A methionine on a surface loop is the landmark of this site on an ester cyclase from an Anaerolineales bacterium. Nearby helices add more methionines and a pair of glutamates. The binder is a nanobody. All structures and binding effects here are computed, not measured.

Target sequence: MTPEEKMALVKGLILSRDVEAARQHPGLAEEIPMLQMLAIAFSDVEVAVPLQFCDGDWVATQAIYHQTHTGSFMGIPATNKRIKTEVLMFHRVVDGKIVQQHSQANSAEMMGELGALRRFDH

Starting nanobody: QVQLVESGGGLVQAGGSLRLSCAASGSIFSINAMGWYRQAPGKERELVAAIWGRDNIYYADSVKGRFTISRDNAKNTVYLQMNSLKPEDTAVYYCNFGVLYLLPDGPTVEDYWGKGTPVTVSS

At the outset, the landmark, target Met74, meets binder Ala33 and Trp52, and its backbone hydrogen-bonds to binder Tyr37. CDR1 and CDR3 lie along the target helix bearing Pro33 and Met37, while CDR2 reaches target Glu30, Glu31 and Met111. Each variant is compared with the parent, the best design up to that point, and its mutations carry forward only if it becomes the new parent.

With S30T+Y58K, the binder is expected to bind far less tightly. In the parent, CDR1 Ser30 rests on target Pro33, and CDR2 Tyr58 covers target Ala108 and Met111. The variant cannot be placed reliably. A charged lysine on that nonpolar patch is a plausible cause, though the threonine may contribute.

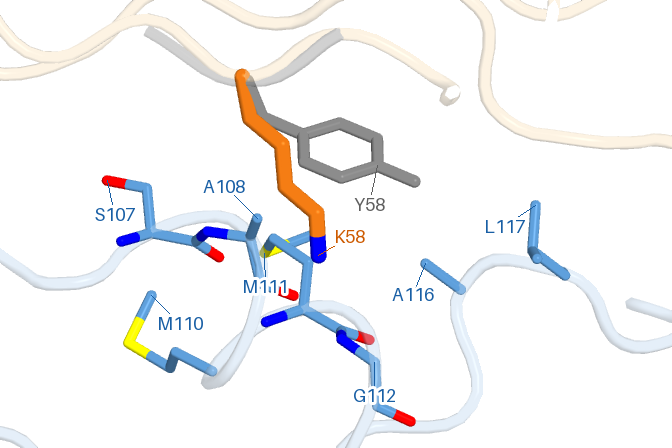
Y58K, overlaid on the parent's pose near target Ala108 and Met111, with the old side chain gray, the new one orange and target residues blue. In every panel, a dashed line is a polar contact in that particular model; some don't hold up in repeat predictions, and the text doesn't count them.

Once V109Y is made, the binder is predicted to grip about as tightly as the parent. This CDR3 position lies against target Met37 and Ile40 with either side chain. The ring finds no new partner, while binder Arg54 loses its salt bridge to target Glu31 and binder Asn96 its hydrogen bond to target Gly75.

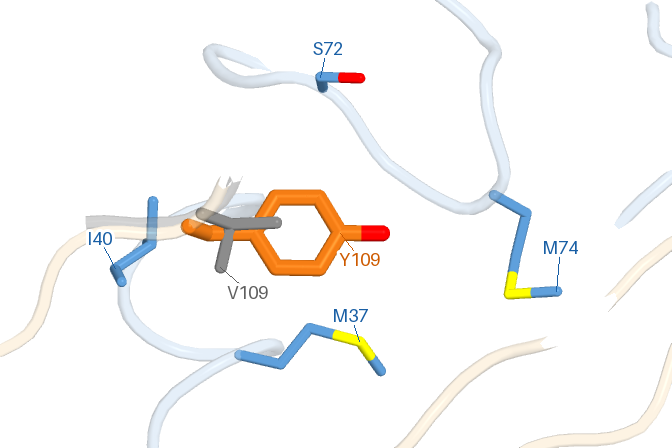
V109Y beside target Met37, Ile40, Ser72 and Met74.

No effect on affinity is expected from I51S+L102A. CDR2 residue 51 only grazes target Met74 before and after, and shortening CDR3 Leu102 removes a marginal contact with target Gln36. Neither side chain seems to bear much load.

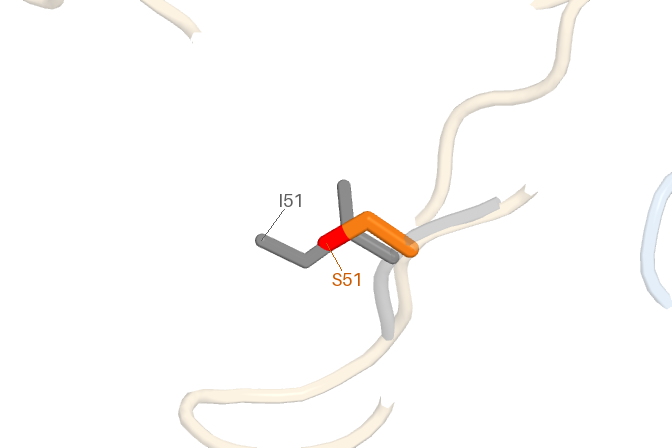
I51S, with no target residue close enough to draw.

In the predictions, L100H appears to compromise binding. CDR3 Leu100 sits against target Pro33 and Gln36, and with histidine no dependable arrangement emerges. A polar ring probably suits this helix face less well than an aliphatic side chain.

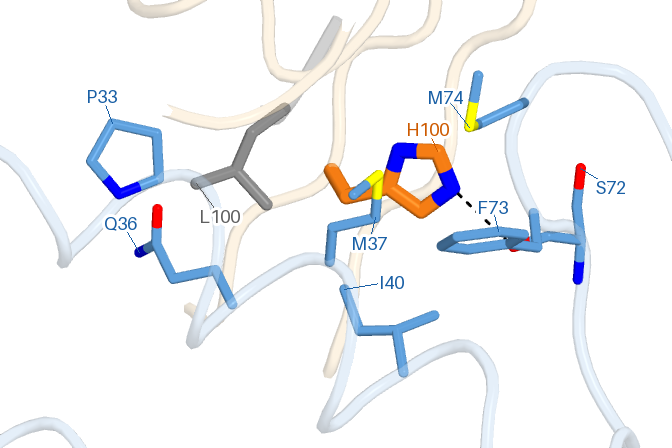
L100H near target Pro33, Gln36, Met37 and Ile40.

I51V likely makes the modelled binder neither tighter nor looser. Valine brushes target Met74 as isoleucine does, and neighbouring binder Trp52 picks up target Met34. Together with the serine result, this suggests that position 51 has little say in recognition.

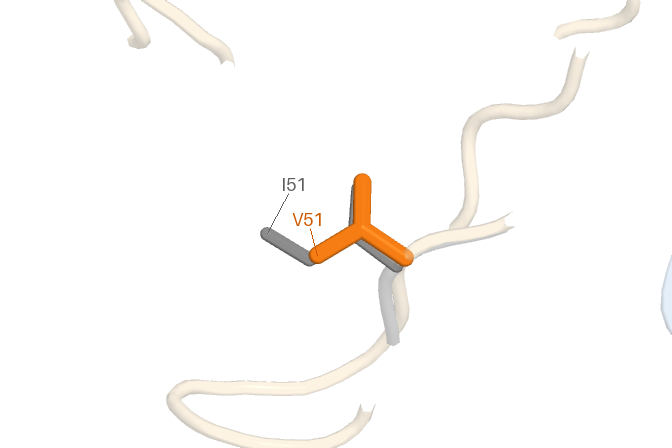
I51V, with no target residue within drawing range.

With Y58I, the binder is expected to bind more tightly. Isoleucine keeps target Ala108 and Met111 and adds Ser107. Binder Leu47 gains target Leu117, and binder Trp52 exchanges target Met111 for Met34 and Leu38. A compact, branched hydrophobe may fit this helix better than tyrosine and let its neighbours settle. This variant becomes the parent.

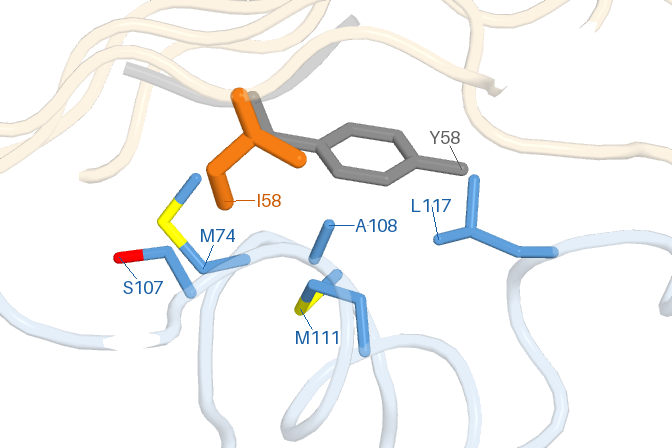
Y58I among target Ser107, Ala108, Met111 and Leu117.

Once S30I+T108Y is made, the predicted grip is looser than the parent's. Ile30 leans on target Pro33, which serine now only skims, while CDR3 residue 108 stays at the fringe of target Ile40. These contacts do not explain the decline, and neither mutation can be singled out.

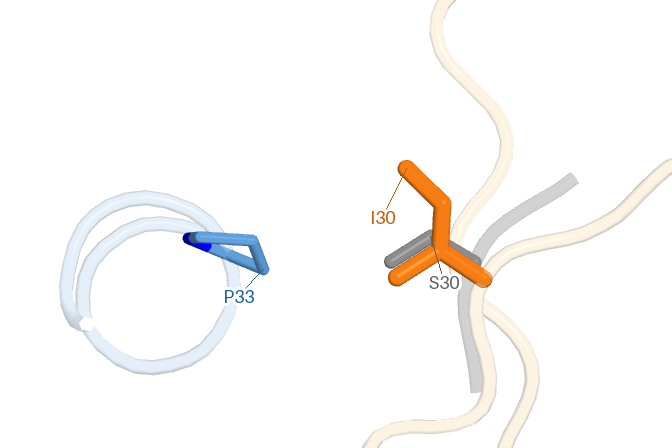
S30I next to target Pro33.

The computed effect of S30T+D111G on affinity is severely detrimental. In the parent, CDR3 Asp111 hydrogen-bonds to target Ser72 and the backbone of Gly75. Glycine has no side chain for this and may loosen the loop; the variant has no trustworthy placement. Still, S30T features in both steep declines so far and cannot be cleared.

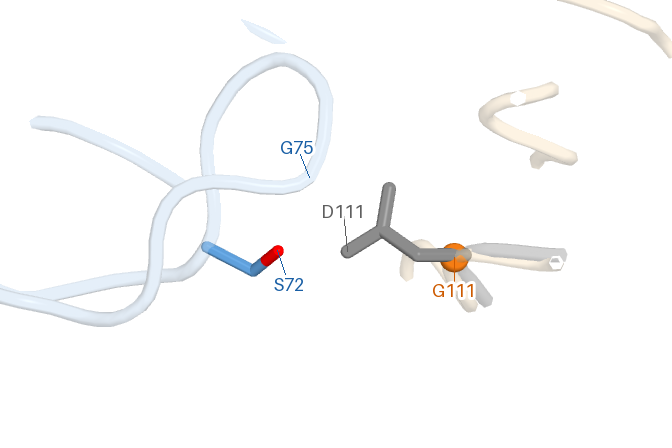
D111G beside target Ser72 and Gly75.

As modelled, N96D+V109P appears to compromise binding badly, leaving no credible bound arrangement. In the parent's CDR3, Asn96 borders target Met74 and Gly75, and Val109 covers target Met37 and Ile40. Aspartate might bury an unpaired charge, and proline might distort the loop. Either or both could be responsible.

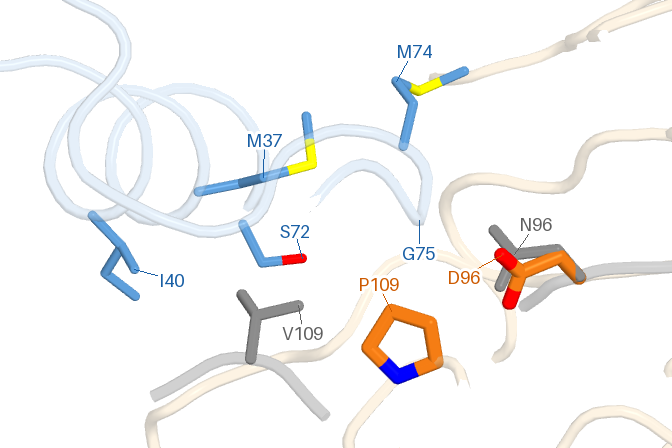
N96D+V109P, overlaid on the parent's pose near target Met37, Ile40, Met74 and Gly75.

R54N is predicted to make a looser binder. CDR2 Arg54 forms salt bridges with target Glu30 and Glu31 and hydrogen-bonds to Gln101. Asparagine still hydrogen-bonds to both glutamates, but gives up the charge pairing and the link to target Gln101. This acidic corner seems to reward a long, positive side chain.

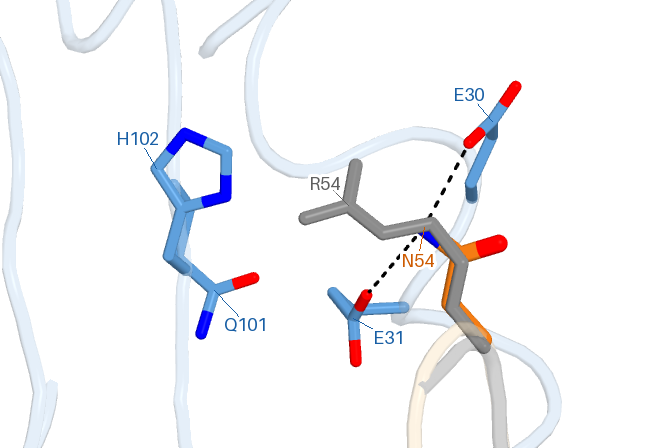
R54N facing target Glu30, Glu31, Gln101 and His102.

With N32D+N96I, tighter binding is expected. CDR1 residue 32, previously against target Pro33 alone, now also meets Met34 and Met37 and hydrogen-bonds to the Met34 backbone. Binder Ile96 settles on target Met74, which asparagine hardly reaches, a natural pairing of nonpolar side chains. Binder Asp55 also engages target Ser103, although binder Leu47 loses some contacts. The credit cannot be divided, and both mutations pass into the new parent.

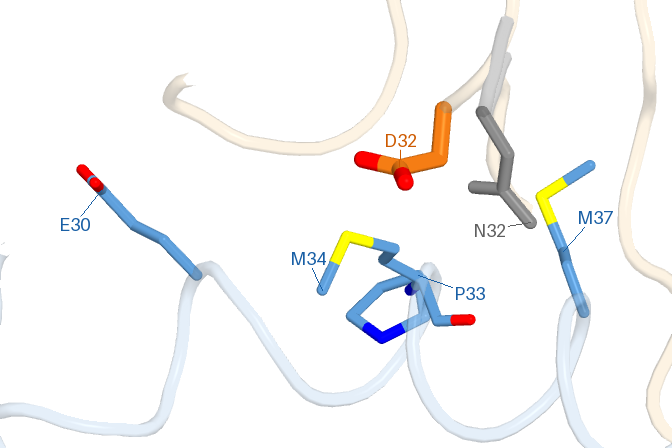
N32D beside target Glu30, Pro33, Met34 and Met37.

Once A33F is made, the binder is expected to hold the target more loosely. Phenylalanine at this CDR1 position touches the same target residues as alanine, Met37 and Met74. Surrounding contacts reshuffle, with binder Asp55 releasing target Ser103. The ring probably crowds a space that a methyl group fills adequately.

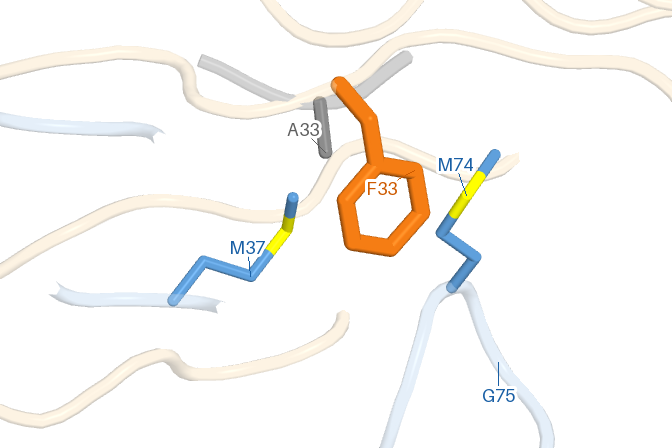
A33F near target Met37, Met74 and Gly75.

The predicted effect of S30N+N56Y on affinity is detrimental. Binder residue 30 remains at the edge of target Pro33. In CDR2, Tyr56 trades asparagine's hydrogen bond to target Ser107 for one to Ser103 and spreads over Met34, Gln104 and Ala105, while binder Trp52 loses target Met111. The added surface may not repay what it displaces, though S30N could share the blame.

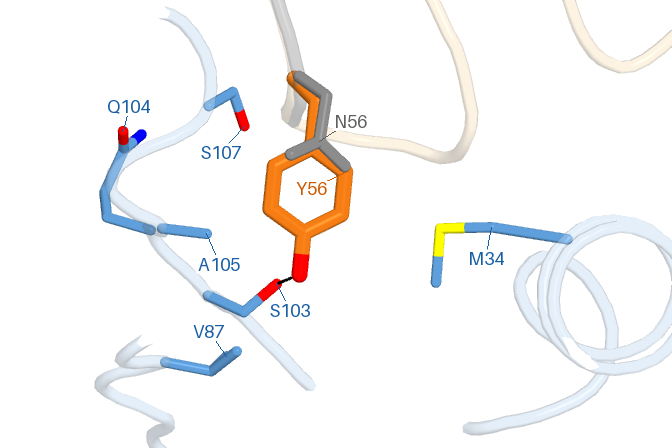
N56Y among target Met34, Ser103, Gln104, Ala105 and Ser107.

By computation, S30V+V109Y appears to boost binding. Val30 makes firmer contact with target Pro33. Tyr109 keeps target Met37 and Ile40, extends to Ser72 and Phe73, and hydrogen-bonds to the Met74 backbone, as binder Asp111 now does too. V109Y alone is neutral on the starting design, so the gain may come from Val30, from a setting altered by the intervening mutations, or both. This variant becomes the parent.

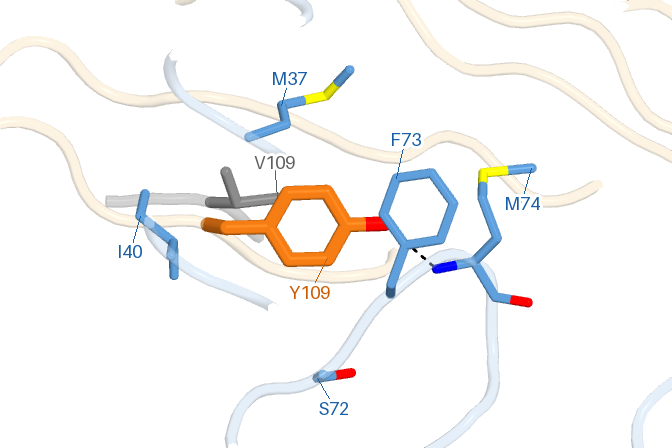
V109Y with target Met37, Ile40, Ser72, Phe73 and Met74.

I58L+Y59V likely makes a looser binder, according to the prediction. Leu58 keeps isoleucine's partners and adds target Leu117, while neighbouring Val59 loses tyrosine's faint contact with that residue. Binder Trp52 again slips off target Met111. The branching of residue 58 may matter, but the paired change leaves that open.

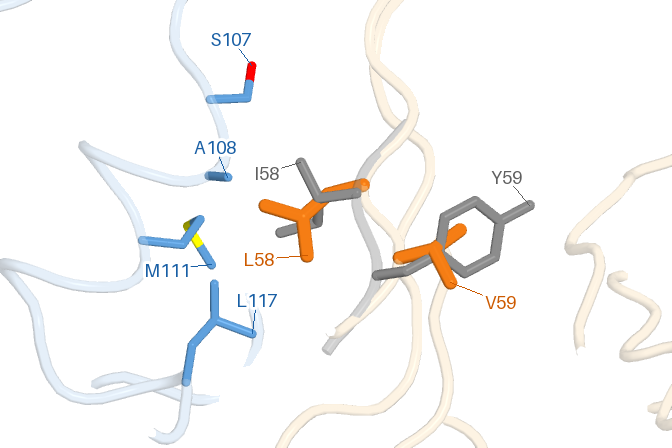
I58L+Y59V beside target Ser107, Ala108, Met111 and Leu117.

With Y59S, the binder is expected to bind about as tightly as the parent. Either side chain only skirts target Leu117, and the loss of a backbone hydrogen bond between binder Leu47 and target Ala116 has no evident cost. The ring seems dispensable, which hints at I58L in the previous decline, although valine need not behave like serine.

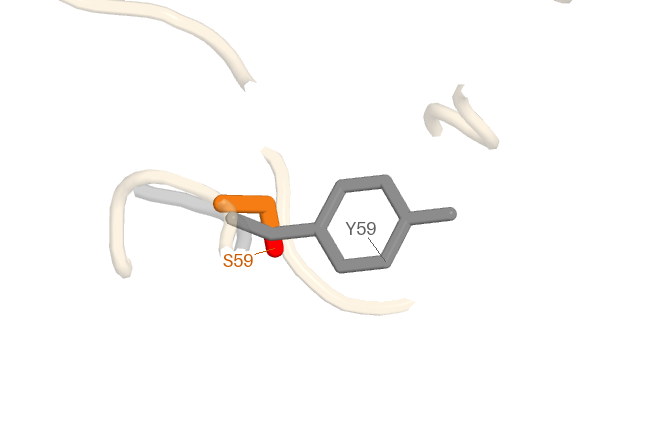
Y59S, with no target residue near enough to show.

Once L100F is made, the modelled grip is far looser. Leucine lies across target Pro33, Gln36 and Met37, whereas phenylalanine abandons Pro33 and Met37 and shifts toward Ile40. A new salt bridge between binder Glu44 and target Arg118 does not compensate. Since histidine also fares poorly here, the likely problem is ring shape and not just polarity.

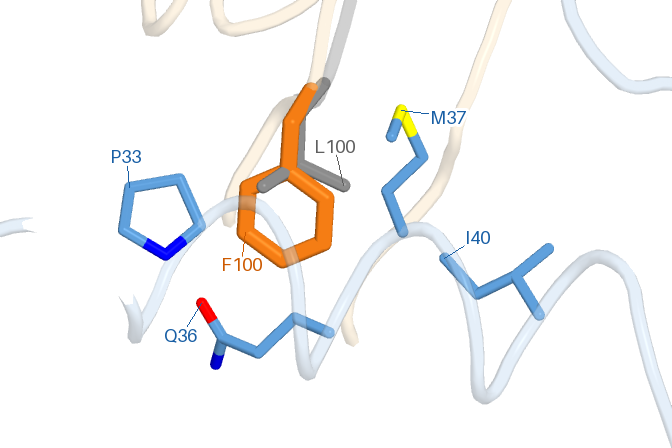
L100F along target Pro33, Gln36, Met37 and Ile40.

The best design overall carries S30V+N32D+Y58I+N96I+V109Y. Its interface is modelled with confidence, and it is predicted to bind far better than the starting nanobody.

Final sequence: QVQLVESGGGLVQAGGSLRLSCAASGSIFVIDAMGWYRQAPGKERELVAAIWGRDNIIYADSVKGRFTISRDNAKNTVYLQMNSLKPEDTAVYYCIFGVLYLLPDGPTYEDYWGKGTPVTVSS

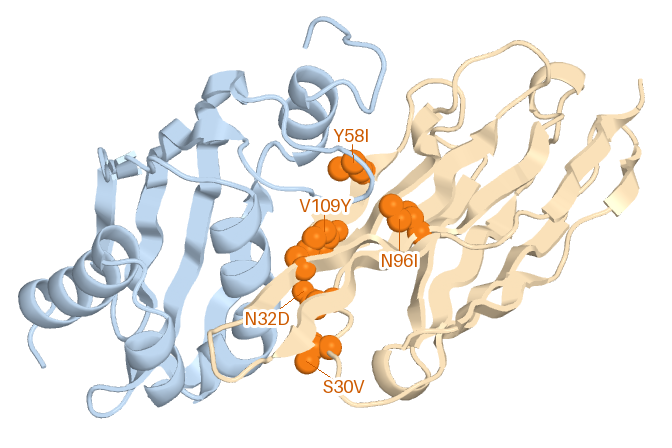
The final complex, with the target pale blue, the binder pale orange and side chains that differ from the start as orange spheres.

The predictions favor closely fitted nonpolar side chains on this target's helices: isoleucine at binder position 58 against target Ala108 and Met111, leucine at 100 against target Pro33 and Met37, and a small alanine at 33 between target Met37 and Met74. Binder Trp52 makes broad contact but is never varied. Binder Asp32 with Ile96, and Val30 with Tyr109, are favored as pairs, each covering both the target's Pro33 helix and its Met74 loop.

Among the binder's polar residues, the predictions support arginine at 54 opposite target Glu30 and Glu31. Less directly, they support keeping Asp111 on the target's Ser72–Gly75 loop and Asn56 on target Ser107. Binder positions 51, 59 and 102 look tolerant of some trimming. The predictions argue against rings at 33 and 100 and against removing the charge at 54. On the evidence of paired mutations only, they also caution against Thr30, Lys58, Leu58, Asp96 and Pro109 in the binder.